# Fitting a nanobody to ribosomal protein bS6

The surface this nanobody covers is the face of a β-sheet, together with the sheet's edge and a neighbouring helix. It mixes hydrophobic side chains with charged ones and belongs to bS6, a small ribosomal subunit protein from Chloroflexota.

Target sequence: MREYEMTFIITPDLEQEQIDATIEEVQKLVVSQGGQVSKTDVWGRRRLAYPIRKKREGYYVVMQMQLPPEALKELDHSLKLNESILRYLIVRTDK

Starting nanobody: QVQLVESGGGSVQAGGSLRLSCAASGRTSSIGAMAWFRQAPGKERENVAVIIFGFGLTYYAESVKGRFTISRDNAKNTVYLQMNSLKPEDTAVYYCAAEAGEEITTLDINAFDYWGQGTQVTVSS

Co-folded model of the target and the binder:
């Protein structure tokens, strides 16, 4: 198990219920890969540093999580297929 | 294909400040993050600060939090390290580094593909 911080941006085109469902879906995905989510911070709607898929805003979510390192490839693959997620970044945060 | 040039190093008394600059040239459109590393004599090169392009995220070594600030000039391919409240233990060669924009990163030395030649920072007591 290693510690990671994931930041992901959800498309602004969704209603709040769909945004909440996307967050829950990501949490379940982490658990399904043998991990756990220790904290989820919803930063909310923010302007992007630059446009992504012609969007100038998105919903930022920061998630603290623990995963076996071998699960990252599957997590990465699943996140790339999620059309509700404009962009994500996973950073290893343990020493 | 990417060249990094550090500047702004020098000598300063403890408690002083310095501002390092790193100019990137070449195939810079592929750069997704830039960082400062440092290496003191006889020690391993260590991450000091990272700025992630696109997300506006920054990361700092615990030993420099609150004293150092990494920033980017969006109009230029230049990253800065503002170093305040300098201590003798900050004495090191400071290296600029860059990596492509990856969705997964460790922020360790092996994540960075491009390196500058380094600039000396000396902090006297």
């Amino acid at each position: 198990m290693r510690e990671y911080e994931m930041t992901f941006i959800i498309t602004p085109d969704l209603e709040q219920e769909q945004i909440d469902a996307t967050i829950e879906e990501v949490q379940k995905l982490v658990v399904s890969q043998g991990g756990q989510v220790s904290k989820t911070d919803v930063w909310g709607r923010r302007r992007l540093a630059y446009p992504i898929r012609k969007k100038r805003e998105g919903y930022y979510v920061v998630m603290q999580m623990q995963l076996p390192p071998e699960a990252l490839k599957e997590l990465d693959h699943s996140l790339k297929l999620n059309e509700s997620i404009l962009r994500y970044l996973i950073v290893r945060t343990d020493k | 294909q990417v060249q990094l040039v550090e500047s702004g190093g020098g000598s300063v008394q403890a408690g002083g400040s310095l501002r390092l600059s790193c100019a990137a040239s070449g195939r810079t459109s592929s750069i997704g993050a830039m960082a400062w590393f440092r290496q003191a004599p006889g020690k391993e090169r260590e991450n000091v600060a990272v700025i992630i392009f696109g997300f506006g995220l920054t990361y700092y070594a615990e030993s420099v939090k609150g004293r150092f600030t990494i920033s980017r000039d969006n109009a230029k391919n230049t990253v800065y390290l503002q170093m305040n409240s300098l201590k003798p233990e900050d004495t090191a060669v400071y290296y600029c580094a860059a990596e492509a924009g990856e969705e997964i990163t460790t922020l360790d030395i092996n994540a960075f593909d491009y390196w500058g030649q380094g600039t000396q920072v000396t902090v006297s007591s």

Numbering runs sequentially along each chain, with no antibody scheme. At the start, the binder's CDR2 lies on the sheet around target T7, I9 and L89, while CDR3 pairs its backbone with target I90 and R92.

Every structure and binding verdict here is computed, and none is measured. Each candidate is made from the current lead, the best design so far, and compared with it. Edits always name binder residues.

## Candidate 1

Q: Binder G54 grazes target A49, Y50, Y60 and R87, while binder Y59 hydrogen-bonds to target E5 and rests on V91. Does G54→S + Y59→R make the binder less effective?

A: Yes, it is predicted to be less effective, and the lead stays. No reliable pose emerges. Arginine might seem a natural partner for E5, but it may replace the ring's packing poorly; either edit could be responsible.

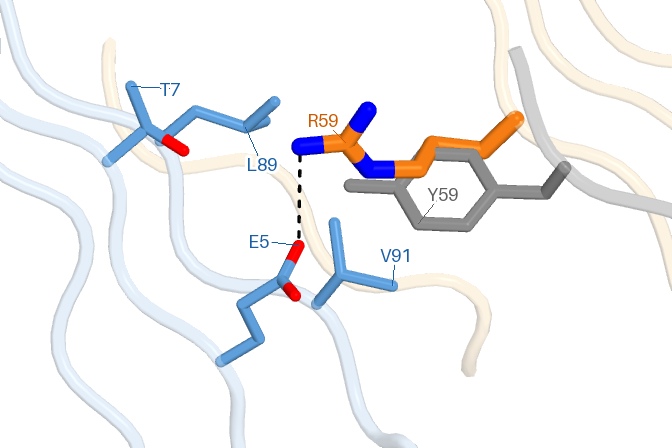
Y59→R near target E5, T7, L89 and V91, with the old side chain gray, the new one orange and target residues blue. Dashes in these pictures mark polar contacts in a single prediction; the text goes by what most predictions agree on, which may be fewer bonds.

## Candidate 2

Q: Binder I52, in CDR2, sits against target L89. Does the I52→L variant bind less well than the current lead?

A: Yes, less well in the prediction, so isoleucine stays. The complex cannot be modelled with confidence. The two residues are equally large, which suggests that the position of the branch matters.

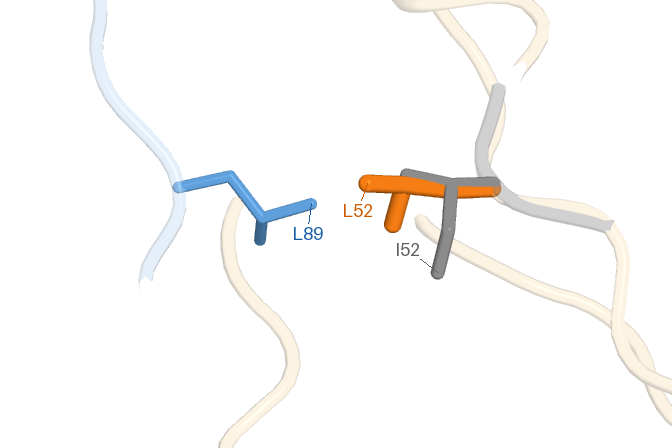
I52→L beside target L89, with the variant laid onto the earlier pose.

## Candidate 3

Q: Binder G54, in CDR2, only skims the target near Y50 and R87. Would G54→M count as affinity maturation?

A: Yes, predicted affinity rises, and this becomes the current lead. Methionine settles against target I9, Y50 and I52, plausibly covering hydrophobic surface that glycine leaves open.

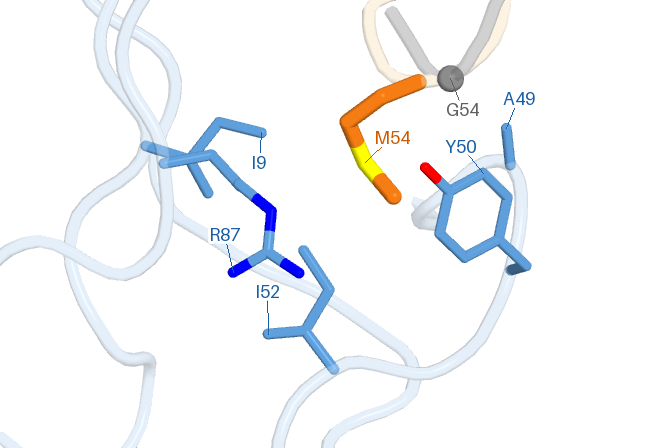
G54→M among target I9, A49, Y50, I52 and R87.

## Candidate 4

Q: Binder I52 leans on target L89, and binder D108, in CDR3, has no lasting contact. What happens to binding with I52→S + D108→R?

A: Predicted binding deteriorates sharply, and both edits are dropped. There is no dependable pose. Serine gives up hydrophobic bulk, and arginine may be repelled near target R92 and K95, but the effects cannot be separated.

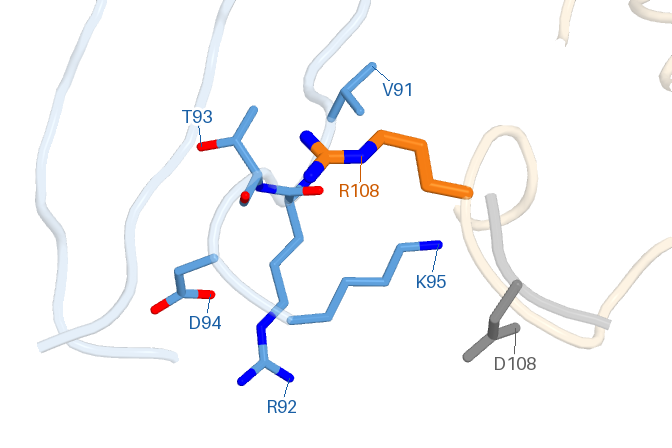
D108→R near target R92, D94 and K95, with the variant laid onto the earlier pose.

## Candidate 5

Q: Binder G32, in CDR1, makes no steady contact, and binder T106, in CDR3, touches target R92. True or false: the G32→N + T106→Q variant binds less tightly than the current lead.

A: False; it is predicted to bind more tightly and takes the lead. N32 has no steady partner either, and Q106 only brushes target L72, D76, L89 and I90. Elsewhere, binder T105 gains a hydrogen bond to target D76, binder L107 pairs its backbone with target I90, and binder Y59 packs against target E5, though binder M54 leaves target I9. A reseated CDR3 may explain the gain, which cannot be assigned to either edit.

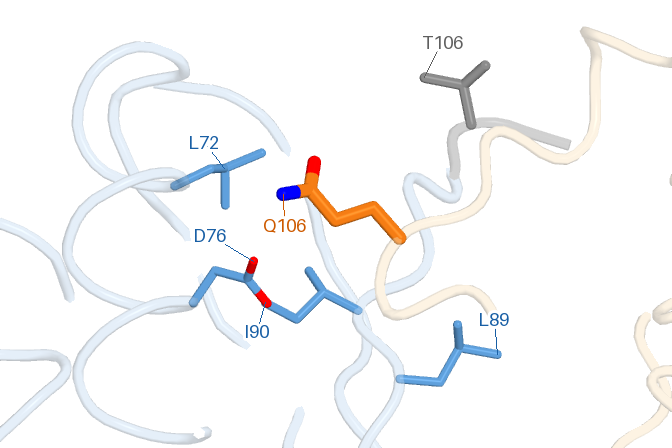
T106→Q near target L72, D76, L89 and I90, with the old binder laid onto the new pose.

## Candidate 6

Q: In CDR3, binder E103 now forms a salt bridge with target R87, and binder Q106 lies lightly against target L72 and D76. Does E103→G + Q106→S make the binder less effective?

A: Yes, far less effective by prediction, so neither edit is kept. No trustworthy pose is found. Losing a charge pair and shortening a polar side chain could both contribute.

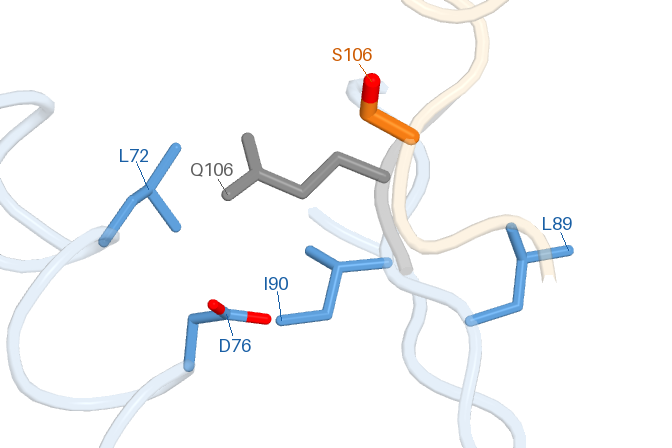
Q106→S near target L72, D76, L89 and I90.

## Candidate 7

Q: Binder M54 currently contacts target L48, Y50 and I52. Does the M54→A variant bind less well than the current lead?

A: No, about as well in the model, and the lead keeps methionine. Alanine retains only Y50. The long side chain seems dispensable, so the earlier gain may owe something to simply replacing a flexible glycine.

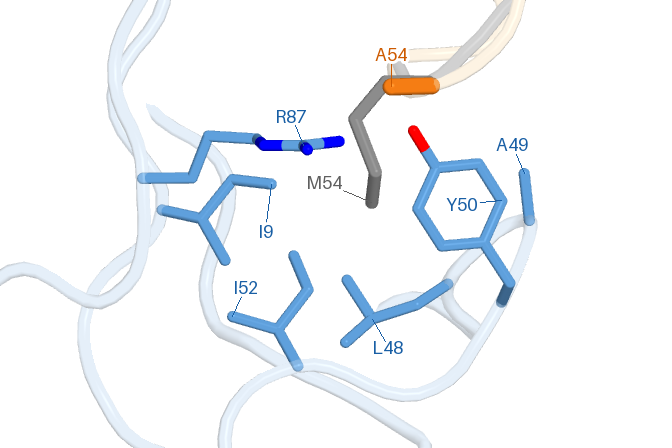
M54→A near target L48, Y50 and I52.

## Candidate 8

Q: Binder F55, in CDR2, nestles among target T7, I9, R87, Y88 and L89. Would F55→Y count as affinity maturation?

A: No, it severely erodes predicted affinity, and phenylalanine stays. The variant has no convincing pose. Tyrosine adds only a hydroxyl, which probably finds neither room nor a hydrogen-bond partner here.

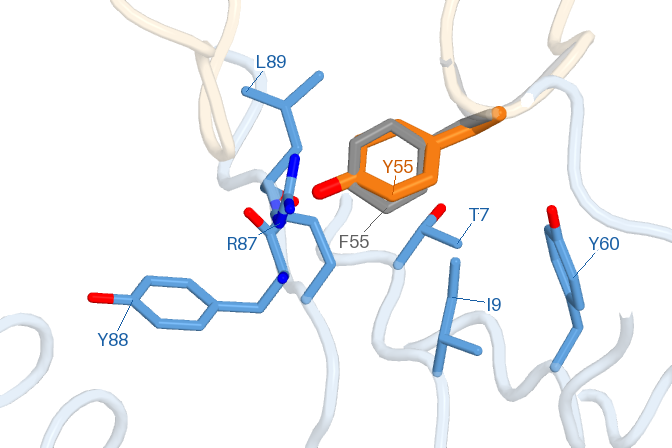
F55→Y among target T7, I9, Y60 and L89, with the variant laid onto the earlier pose.

## Candidate 9

Q: Binder L57, in CDR2, rests on target T7 and W43. What happens to binding with L57→M?

A: Binding is expected to stay level, and the lead is unchanged. Methionine keeps W43 and trades T7 for V62, apparently an even exchange of packing.

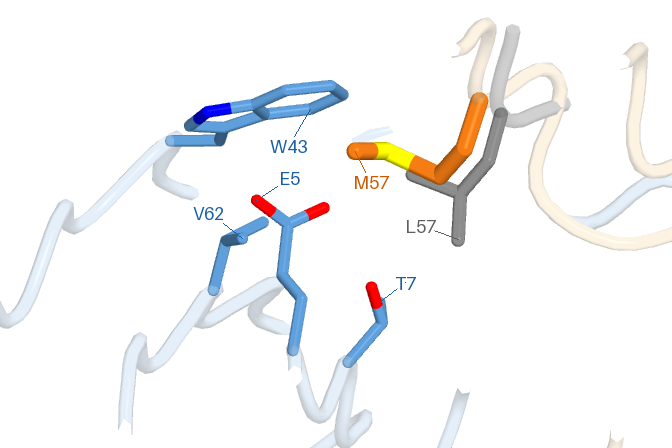
L57→M near target E5, T7, W43 and V62.

## Candidate 10

Q: Binder T105, in CDR3, hydrogen-bonds to target D76, touches Y88 and pairs its backbone with I90. True or false: the T105→G variant binds less tightly than the current lead.

A: True, far less tightly in the prediction, so threonine remains. Glycine preserves only the backbone bond. The side chain therefore seems important, whether for its hydroxyl, its packing or the stiffness it lends the loop.

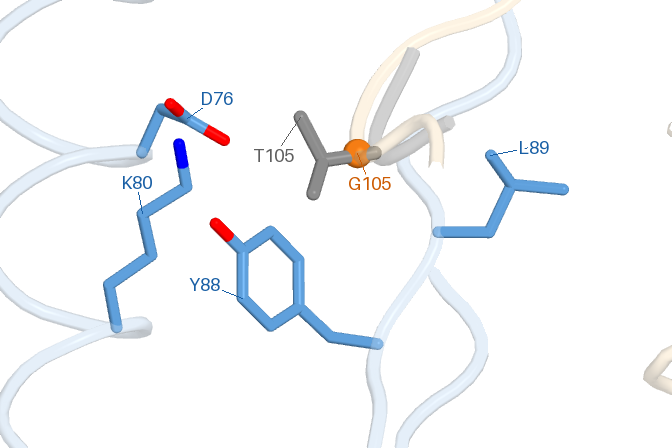
T105→G near target D76, K80, Y88 and L89.

## Candidate 11

Q: Binder I109, in CDR3, lies against target T93. Does I109→Y make the binder less effective?

A: Yes, it is modelled as less effective and is set aside. Tyrosine holds no steady target contact, perhaps because its ring is too large for the spot isoleucine occupies.

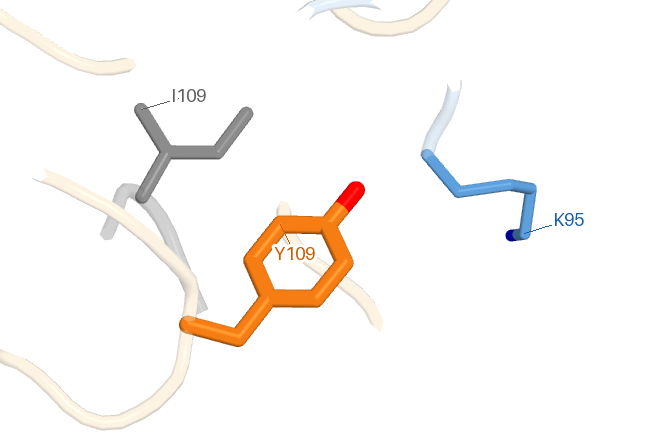
I109→Y near target K95, with the old binder laid onto the new pose.

## Candidate 12

Q: Binder Q106 sits loosely by target L72 and D76, and binder L107 makes backbone hydrogen bonds with target I90 and R92. Does the Q106→E + L107→E variant bind less well than the current lead?

A: Yes, much less well as computed, and the lead stands. No credible pose appears. One glutamate would approach acidic D76 and the other hydrophobic V91, so either could be at fault.

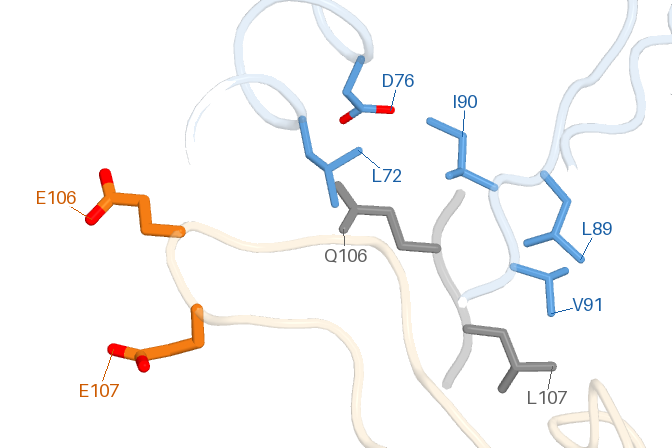
Q106→E + L107→E near target L72, D76, I90 and V91, with the variant laid onto the earlier pose.

## Candidate 13

Q: Binder T105 bonds to target D76 and I90 and leans on Y88. Would T105→I count as affinity maturation?

A: No, predicted affinity falls steeply, and the edit is discarded. Isoleucine keeps threonine's branching, the Y88 contact and the backbone bond, but merely presses against D76. That points to the hydroxyl as the missing feature.

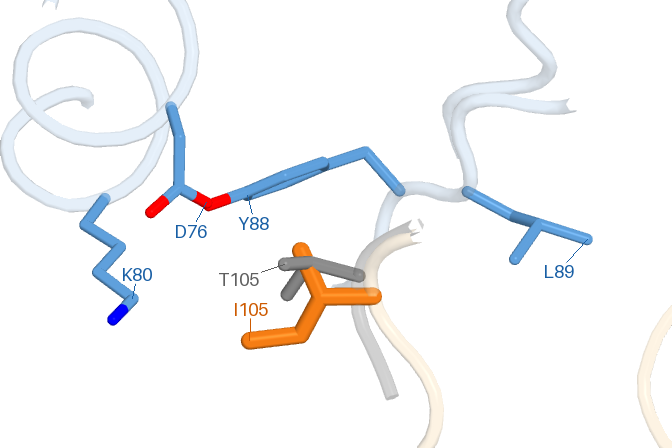
T105→I near target D76, K80, Y88 and L89.

## Candidate 14

Q: Binder L57 still covers target T7 and W43. What happens to binding with L57→K?

A: Predicted binding improves, making this the current lead. Lysine's carbon chain stays on W43 while its amine forms a salt bridge with target E5. Neither leucine nor methionine can offer that bridge, making it the likely source of the gain. Nearby, binder M54 moves from target L48 and Y50 to R87 and L89, binder F55 gains target Y60, and binder I52 leaves target L89.

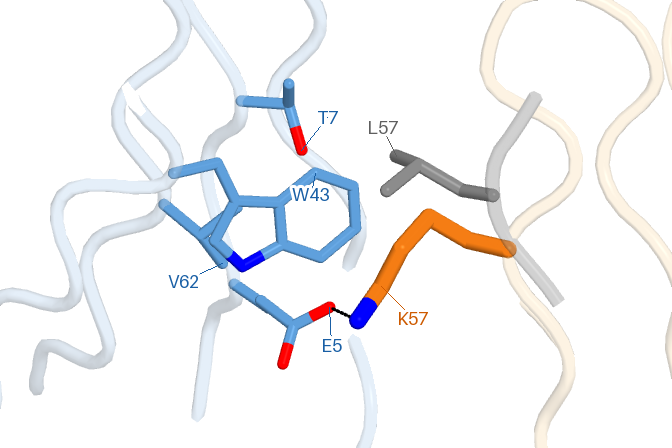
L57→K near target E5, T7, W43 and V62.

## Candidate 15

Q: Binder E103 now only grazes target R87. True or false: the E103→G variant binds less tightly than the current lead.

A: True, it is predicted to bind less tightly, so glutamate stays. The pose shifts, leaving glycine faintly touching target D76, K80 and Y88. CDR2 gains some packing, but binder K57 loses target W43 and binder Y59 loses its hydrogen bond to target E5. E103's own contact hardly explains this; it may help hold CDR3 in shape.

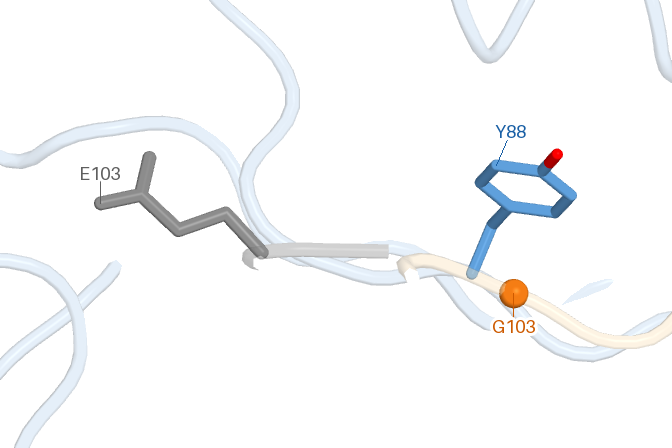
E103→G near target Y88, with the old binder laid onto the new pose.

## Candidate 16

Q: Binder F55 now spans target T7, I9, Y60 and L89. Does F55→V make the binder less effective?

A: Yes, less effective according to the prediction, and the lead holds. Valine reaches only T7. It seems too small for this site, just as tyrosine seems too long or too polar.

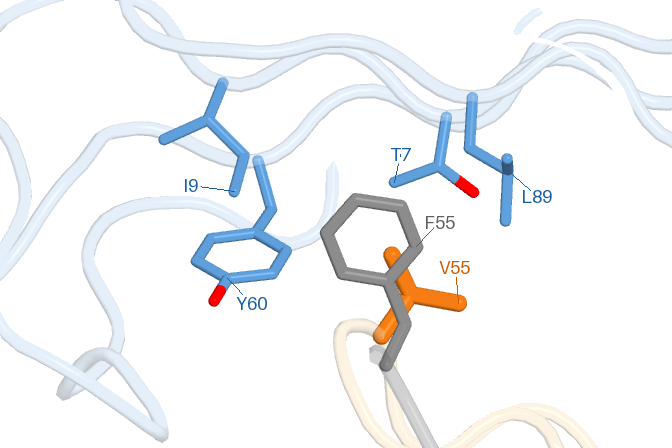
F55→V among target T7, I9, Y60 and L89.

## Candidate 17

Q: Binder T105 retains its contacts with target D76, Y88 and I90. Does the T105→L variant bind less well than the current lead?

A: Yes, it is expected to bind far less well and is not adopted. Leucine packs against target K80 and Y88 and keeps the backbone bond. Like glycine and isoleucine, it has no side-chain hydrogen bond to give D76, which is probably the shared problem.

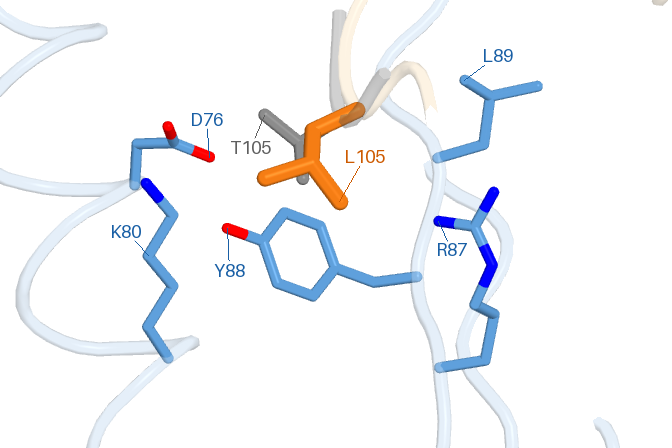
T105→L near target D76, K80, R87 and Y88.

## Candidate 18

Q: Binder Q106 now packs against target L72 and hydrogen-bonds to D76. Would Q106→M count as affinity maturation?

A: No, it erodes predicted affinity, so glutamine is retained. Methionine contacts target L72, D76 and I90 without the hydrogen bond, and binder I104 loses its backbone hydrogen bond to target R87. Extra packing apparently cannot replace a polar partner for D76.

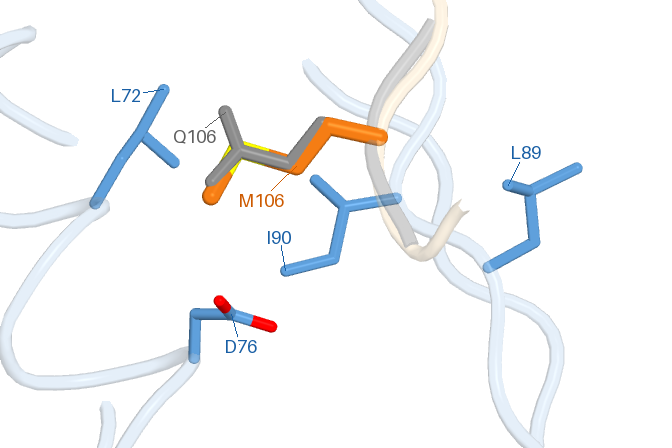
Q106→M near target L72, D76, L89 and I90.

## What this target wants

The best design overall is candidate 14, carrying G32→N + G54→M + L57→K + T106→Q. It is predicted to bind far better than the start, with a confidently modelled interface.

Final nanobody: QVQLVESGGGSVQAGGSLRLSCAASGRTSSINAMAWFRQAPGKERENVAVIIFMFGKTYYAESVKGRFTISRDNAKNTVYLQMNSLKPEDTAVYYCAAEAGEEITQLDINAFDYWGQGTQVTVSS

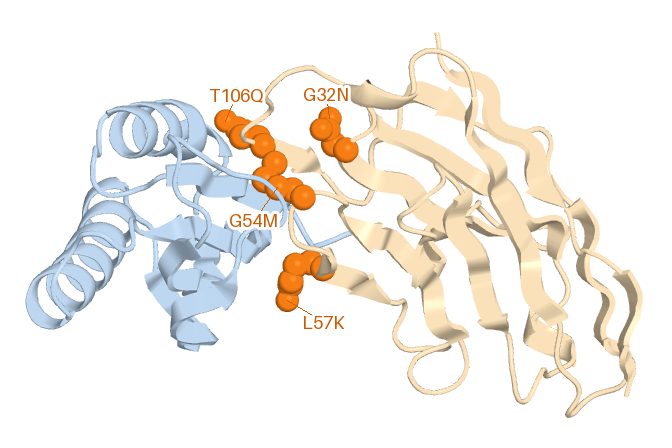
The whole final complex, with the target pale blue, the binder pale orange and side chains that differ from the start as orange spheres.

On the sheet face, the predictions favor phenylalanine at binder position 55, over target T7, I9, Y60 and L89. Binder 57 does best with lysine, which lies on target W43 and pairs with E5, a residue that binder Y59 also hydrogen-bonds. Methionine and alanine serve about equally at binder 54, while binder 52 prefers isoleucine to leucine.

Along the sheet's edge, binder T105, L107 and I109 pair their backbones with target I90 and R92, and binder D108 forms a salt bridge with R92. Above all, the predictions favor hydrogen-bond donors facing target D76: threonine at binder 105 and glutamine at 106.

They argue against nonpolar replacements at binder 105 or 106, a glutamate pair at 106 and 107, glycine at 103, tyrosine at 109, and either tyrosine or valine at 55.